# Fitting a helical minibinder to a YhcG N-terminal domain

A site that mixes aromatic and aliphatic side chains with lysines and arginines poses a double problem: a binder must cover the oily surface while accommodating the charges beside it. Here that site belonged to a bacterial YhcG N-terminal domain-containing protein, and its partner was a 91-residue minibinder.

Target sequence: MAKKSINILDKDYTRWVKELSTRYRKSQIKAAVKVNSEMLRYYWELGRDIVTKQAESKWGSGFMKNLSRDLKAQISSATCFSPTNILYMKNFYRPI

Starting binder: MTKEEIFELVLEEVEELKEEIKKKVKNEENLDKEGIKIAKEYIKKVLKKSEKSKNKKIYKYKLGGYLLLLMMGFSEEGIDEGFEIYKEIFN

Structure prediction before any mutation:
Amino acid sequence: MAKKSINILDKDYTRWVKELSTRYRKSQIKAAVKVNSEMLRYYWELGRDIVTKQAESKWGSGFMKNLSRDLKAQISSATCFSPTNILYMKNFYRPI
Amino acid sequence: MTKEEIFELVLEEVEELKEEIKKKVKNEENLDKEGIKIAKEYIKKVLKKSEKSKNKKIYKYKLGGYLLLLMMGFSEEGIDEGFEIYKEIFN
């Protein structure tokens, strides 16, 4: 007979597999929550730039839509540059 | 307080909310639905505190950070929910 019971080995193995599954799910959740302090700083600074450059006054009506279009063209993989999100970045820096 | 100091406080609060979401959500496929729910509850607490505070501006900055987390850290459903919350707060 082996040095350890099949029953004990199965118990320890089963617990270990469940633990591994739990760790994997937690790791997936951490990766899926993507916003971090570097991205929030980027959004804050973009909002600051819009305000301090007086961008809407300087570049006219439709600025947000044009900026959205141009940023998406430069960074095709980015999903954060809708006109609505850019407005929120401005309001993050200067709440109404 | 300077705007930069307010921003750093907002970052600390957003990190706390992120950690609460990571702790409470049990699987990735439910992250958007449960994360949005947790974020909305946290925003309501901040609003309640702001009604009692004489410095209501700092809570507006905190709300901005939470809304950005909601809208950019989750799916397009999170974006829609963030927009509806924004309209309710800033109408």
């Amino acid at each position: 007979m082996a040095k350890k019971s099949i029953n004990i080995l199965d118990k320890d193995y089963t617990r270990w597999v469940k633990e591994l599954s739990t760790r994997y799910r937690k790791s997936q959740i951490k990766a899926a929550v993507k916003v971090n302090s570097e991205m929030l700083r980027y959004y804050w600074e973009l909002g600051r730039d819009i305000v301090t450059k007086q961008a809407e006054s300087k570049w006219g009506s439709g600025f947000m839509k044009n900026l959205s279009r141009d940023l998406k063209a430069q960074i095709s993989s980015a999903t954060c540059f809708s006109p609505t999100n850019i407005l929120y970045m401005k309001n993050f820096y200067r709440p109404i | 307080m300077t705007k930069e100091e307010i921003f750093e406080l907002v970052l600390e609060e957003v990190e706390e909310l992120k950690e609460e979401i990571k702790k409470k959500v049990k699987n990735e496929e439910n992250l958007d639905k449960e994360g949005i729910k947790i974020a909305k509850e946290y925003i309501k607490k901040v609003l309640k505190k702001s009604e009692k505070s004489k410095n209501k501006k700092i809570y507006k900055y905190k709300l901005g950070g939470y809304l950005l987390l909601l809208m950019m850290g989750f799916s397009e459903e999170g974006i829609d929910e963030g927009f509806e919350i924004y309209k309710e707060i800033f109408n």

All structures, and every verdict on whether a change strengthened, weakened or maintained binding, came from computation rather than measurement. Each mutant was built from the best design so far and compared with it, and its changes were kept only if it ranked better.

## Mutant 1

Binder Glu15 went to Gln and Tyr61 to Glu. Glu15, in helix 1, had grazed target Ser37 and Asn36, while Tyr61, in helix 3, had rested against target Trp44 and Pro95. The mutant ranked worse, and its placement was uncertain. Putting a charge against nonpolar rings may have been costly, but neither change was tested alone.

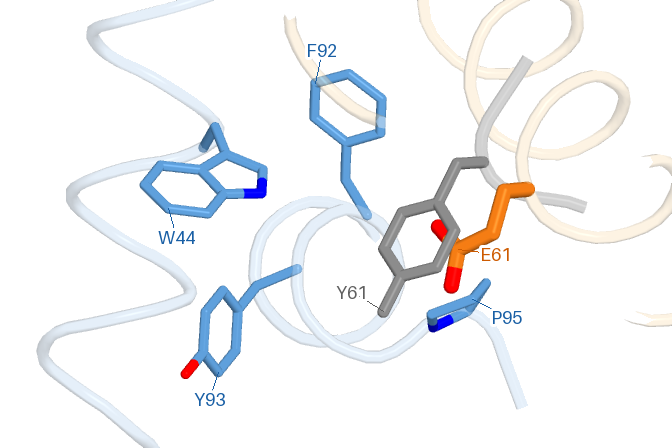
Binder Tyr61 (gray) to Glu (orange), with target Trp44, Phe92, Tyr93 and Pro95 in blue. Only one of the repeated predictions is pictured each time, with dashes for its possible hydrogen bonds; the text follows the consensus of the predictions, so the two can differ.

## Mutant 2

Tyr86 to Phe removed a hydroxyl from binder helix 4. The tyrosine had touched target Tyr88 and Asn91, hydrogen bonding to the latter. The change was expected to hurt. No reliable complex emerged, which suggests that the hydroxyl helped position the binder.

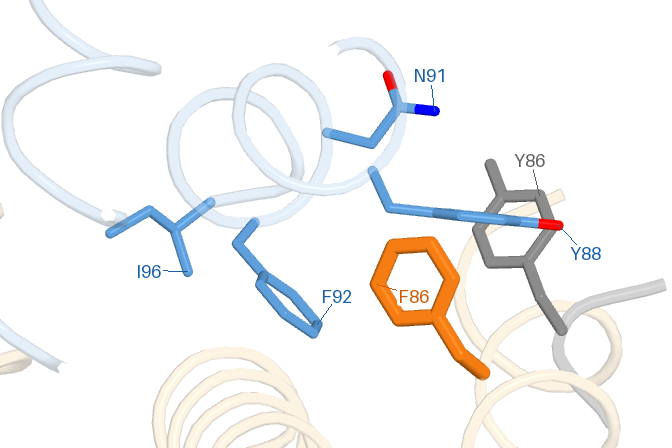
Binder Tyr86 to Phe, with target Tyr88, Asn91, Phe92 and Ile96.

## Mutant 3

In binder helix 1, Phe7 went to Gly. Its ring had lain among target Leu40, Arg41, Trp44 and Phe92. This mutant ranked far worse and could not be placed with confidence. Glycine probably left the hydrophobic patch uncovered and may also have loosened the helix.

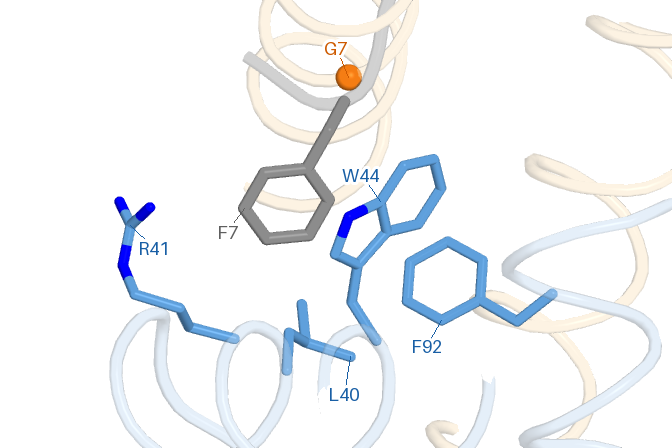
Binder Phe7 to Gly, superimposed on the earlier pose, with target Leu40, Arg41, Trp44 and Phe92.

## Mutant 4

Binder Phe7 to Met replaced the ring on that same patch with a flexible, nonpolar chain. The result ranked worse. Its binding geometry was unresolved, but hydrophobicity alone was apparently insufficient here.

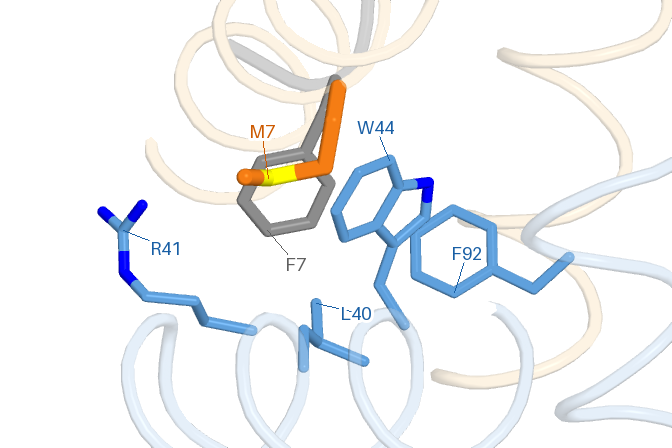
Binder Phe7 to Met, beside target Leu40, Arg41, Trp44 and Phe92.

## Mutant 5

Met71, which leaned on target Tyr88 from binder helix 3, went to Ile. The ranking was essentially unchanged, so methionine stayed. Isoleucine reached the same ring, presumably offering comparable nonpolar surface.

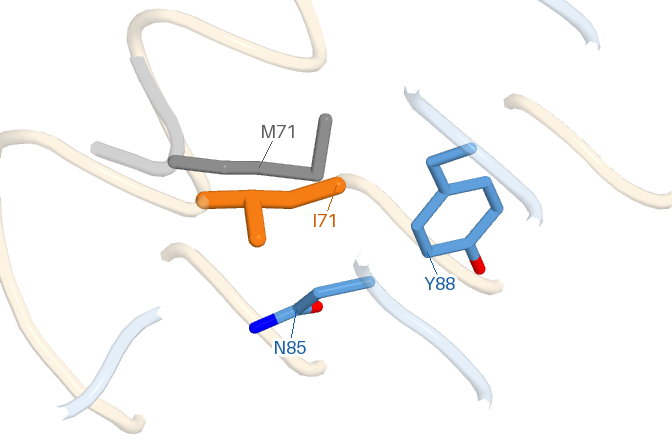
Binder Met71 to Ile, near target Asn85 and Tyr88.

## Mutant 6

Glu8 to Phe replaced a residue in binder helix 1 that formed a salt bridge with target Arg41. This was expected to hurt, and no dependable pose was found. Loss of the charge pair is the simplest interpretation.

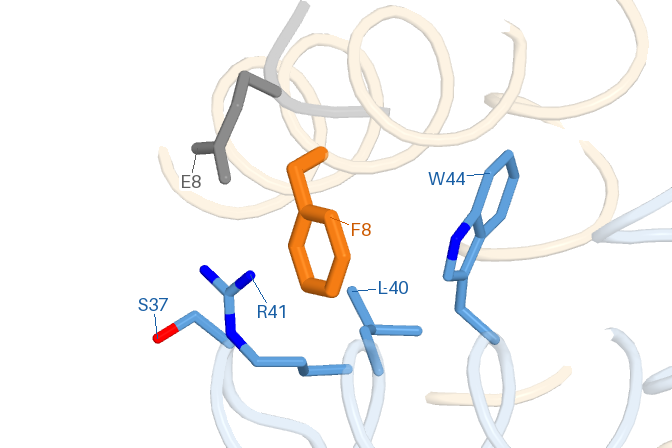
Binder Glu8 to Phe, overlaid on the earlier pose, with target Ser37, Leu40, Arg41 and Trp44.

## Mutant 7

In binder helix 3, Leu68 went to Met. Leucine had nestled against target Leu40, Tyr88 and Phe92. The mutant ranked better and became the best design so far. Methionine kept those neighbors and added target Tyr43, although binder Met72 lost target Met89. The longer, unbranched chain probably reached further among the aromatic rings.

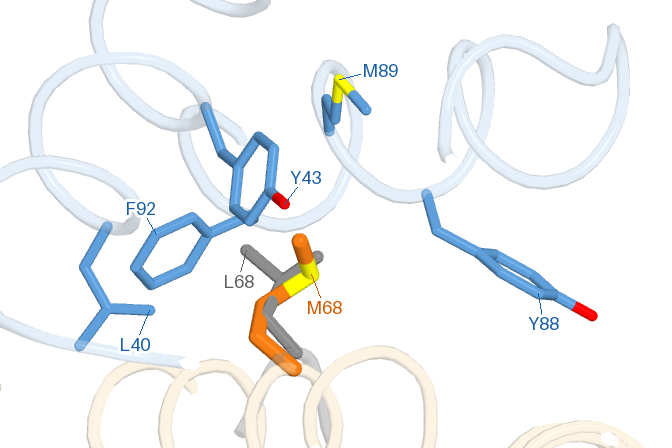
Binder Leu68 to Met, among target Leu40, Tyr43, Tyr88, Met89 and Phe92.

## Mutant 8

Binder Tyr61 to Leu exchanged the ring lying on target Trp44 and Pro95 for a smaller aliphatic group. It ranked far worse. Leucine retained both partners, while binder Glu15 gained hydrogen bonding to target Ser37 and binder Lys22 met target Ile29. These contacts do not explain the drop, though a flat ring may fit better here.

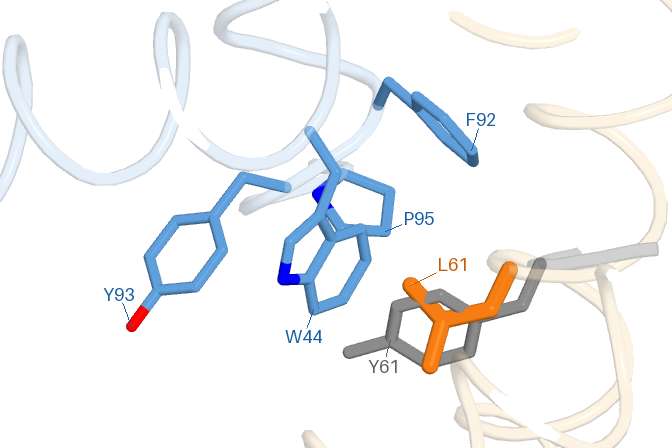
Binder Tyr61 to Leu, with target Trp44, Phe92, Tyr93 and Pro95.

## Mutant 9

In a binder loop, Val25 went to Ala and Asn27 to Thr. Valine had pressed against target Ile29, whereas asparagine only brushed target Arg25 and Ile29. Together the changes were expected to hurt. Neither new residue held a consistent contact, and packing shifted elsewhere, with binder Val10 leaving target Phe92. Uncovering Ile29 may have mattered, but either change could be responsible.

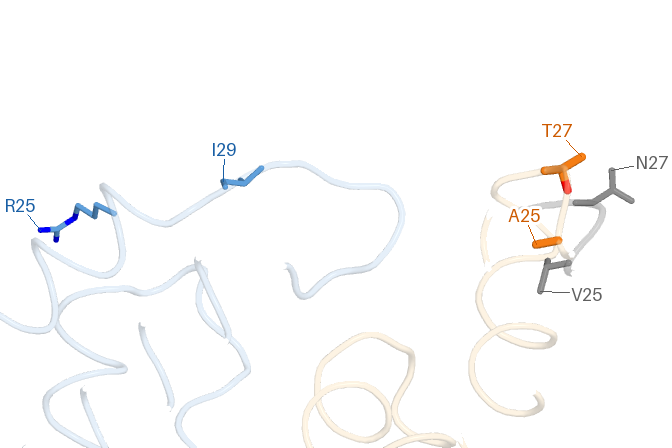
Binder Val25 to Ala and Asn27 to Thr, near target Arg25 and Ile29.

## Mutant 10

Lys18 in binder helix 1 went to Arg. Lysine had lain along target Val33 and hydrogen bonded to the backbone of target Val35. Arginine ranked worse. It preserved that bond but traded Val33 for target Asn36, perhaps giving up useful nonpolar packing.

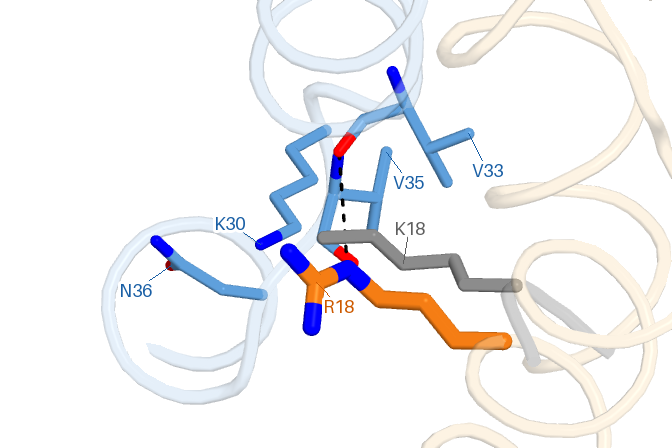
Binder Lys18 to Arg, with target Lys30, Val33, Val35 and Asn36.

## Mutant 11

Binder Phe7 to Met was combined with Val25 to Ile. The ring had covered target Leu40, Arg41, Trp44 and Phe92, and the valine had touched target Ile29. The pair ranked worse. Isoleucine still reached Ile29, but methionine lost Leu40 and Phe92 amid other interface shifts. That fits methionine's earlier result, although the effect of isoleucine remained unknown.

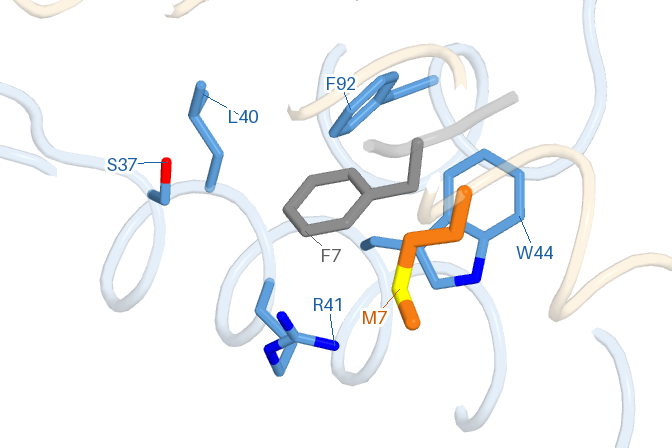
Binder Phe7 to Met, with target Ser37, Leu40, Arg41, Trp44 and Phe92.

## Mutant 12

Near the binder's N terminus, Lys3 went to Met. Lysine had contacted target Trp44 and Tyr93 and hydrogen bonded to the Tyr93 backbone. The change was expected to hurt badly, and the binder's position became uncertain. Methionine resembles lysine's hydrocarbon stem, so the missing amino group was the likely cause.

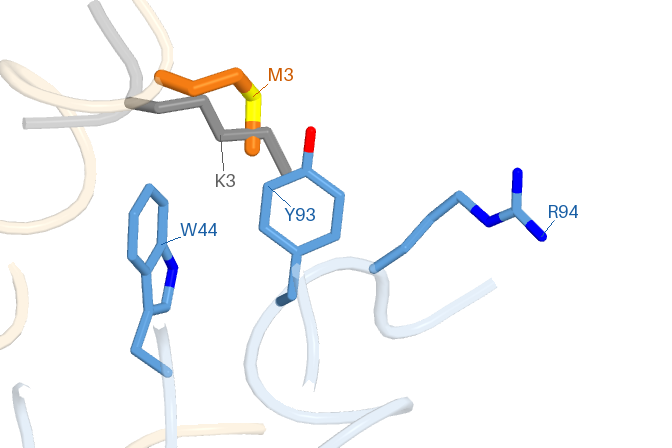
Binder Lys3 to Met, beside target Trp44, Tyr93 and Arg94.

## Mutant 13

Binder Phe7 went to Leu and Met72 to Phe. Phe7 had spanned target Leu40, Arg41, Trp44 and Phe92, while Met72, in helix 3, had touched target Tyr43 and Asn85. This combination ranked better, and both changes were carried forward.

Leu7 retained only Trp44, but Phe72 kept methionine's partners and added target Val35, Cys80 and Met89. Binder Glu15 also gained a hydrogen bond to target Ser37. Fuller packing at position 72 plausibly outweighed the losses at position 7, though neither change was isolated.

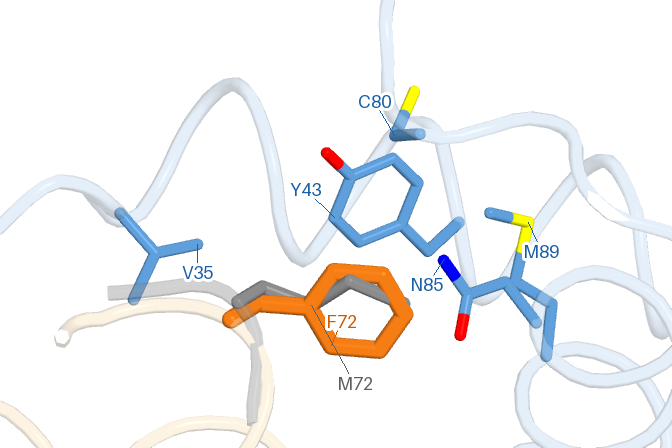
Binder Met72 to Phe, among target Val35, Tyr43, Cys80, Asn85 and Met89.

## Mutant 14

Binder Tyr86 to Asn shortened the side chain that touched target Tyr88 and hydrogen bonded to target Asn91. The mutant ranked worse. Asparagine reached only Tyr88, and among other shifts, binder Tyr61 lost target Trp44 and binder Met68 lost Tyr88. Taken with the phenylalanine result, this suggests that both reach and a polar tip mattered.

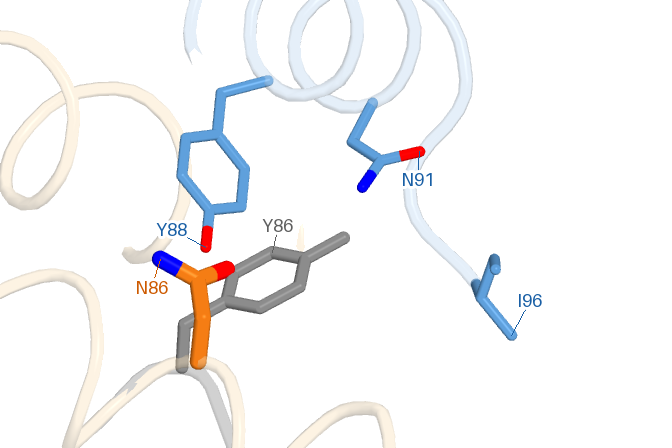
Binder Tyr86 to Asn, with target Tyr88, Asn91 and Ile96.

## Mutant 15

In binder helix 4, Phe83, by then only skimming target Tyr88, went to Leu. The change was expected to be roughly neutral and was not kept. Leucine settled against Tyr88, and binder Leu11 reached target Arg41, but the added packing apparently contributed little.

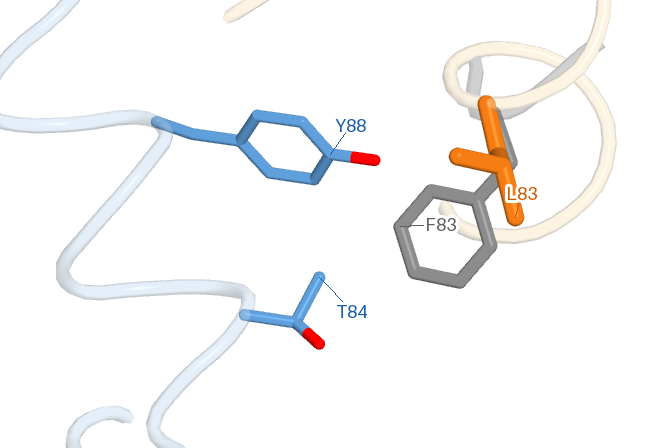
Binder Phe83 to Leu, near target Thr84 and Tyr88.

## Mutant 16

Lys23 to Glu reversed a charge in binder helix 1, where lysine had made glancing contact with target Lys26. The reversal was expected to help, giving a new best design so far. Glutamate lay against Lys26 and formed a salt bridge with it, while binder Leu11 gained target Arg41. Attraction probably replaced repulsion between like charges.

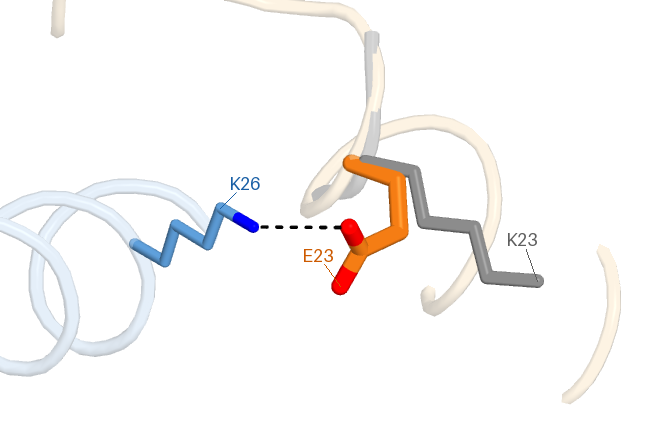
Binder Lys23 to Glu, beside target Lys26.

## Mutant 17

In binder helix 3, Lys57 went to Glu and Met71 to Leu. Lys57 had no lasting target contact, and Met71 had rested on target Tyr88. This mutant ranked far worse. Glu57 likewise found no steady partner and Leu71 kept Tyr88, but among shifts elsewhere, binder Glu15 and Glu19 lost their salt bridges to target Lys30. An indirect effect is possible, though it cannot be assigned to either change.

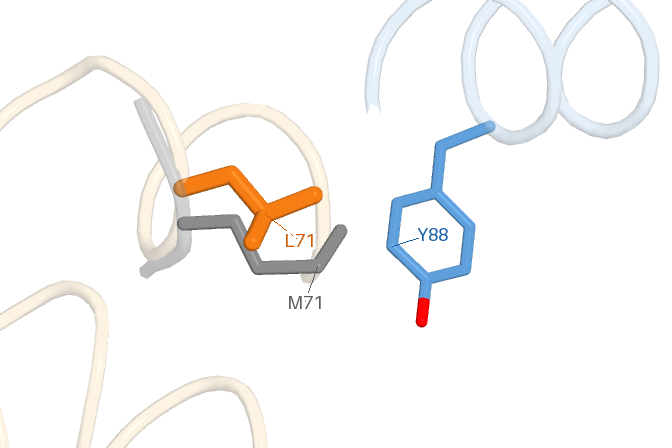
Binder Met71 to Leu, next to target Tyr88.

## What this target wants from a binder

The best design overall was mutant 16, which ranked far better than the start and had a confidently predicted interface. It carried Phe7 to Leu, Lys23 to Glu, Leu68 to Met and Met72 to Phe.

Final binder: MTKEEILELVLEEVEELKEEIKEKVKNEENLDKEGIKIAKEYIKKVLKKSEKSKNKKIYKYKLGGYLMLLMFGFSEEGIDEGFEIYKEIFN

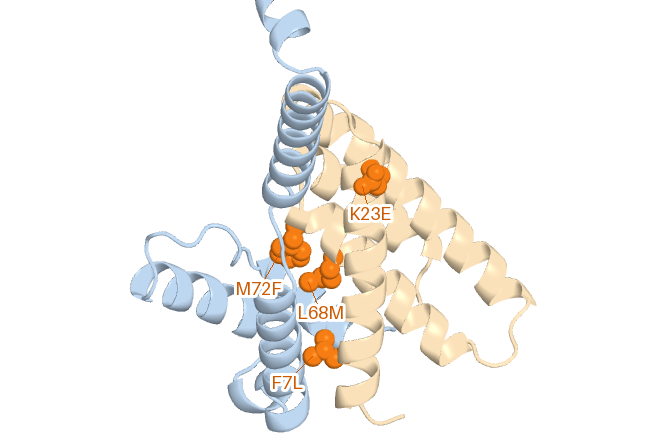
The whole final complex, with the target pale blue, the binder pale orange and side chains that differ from the start as orange spheres.

The predictions favored a nonpolar core on binder helix 3: flexible methionine at 68 among target Tyr43, Tyr88 and Phe92, tyrosine at 61 against target Trp44 and Pro95, and phenylalanine at 72, tested only alongside leucine at 7. Position 71 accepted methionine or isoleucine, and position 83 phenylalanine or leucine.

Around that core, they favored binder lysines at 3 and 18 for hydrogen bonds to the target backbone, and glutamates at 8 and 23 opposite target Arg41 and Lys26. Binder Glu15 and Glu19 also paired with target Lys30, though their contributions were not isolated. Tyrosine was preferred at binder position 86, even though its hydrogen bond was not among the final model's contacts.

The predictions argued against glycine or methionine at binder position 7, leucine at 61, arginine at 18, nonpolar replacements at 3 and 8, and alanine at 25 combined with threonine at 27.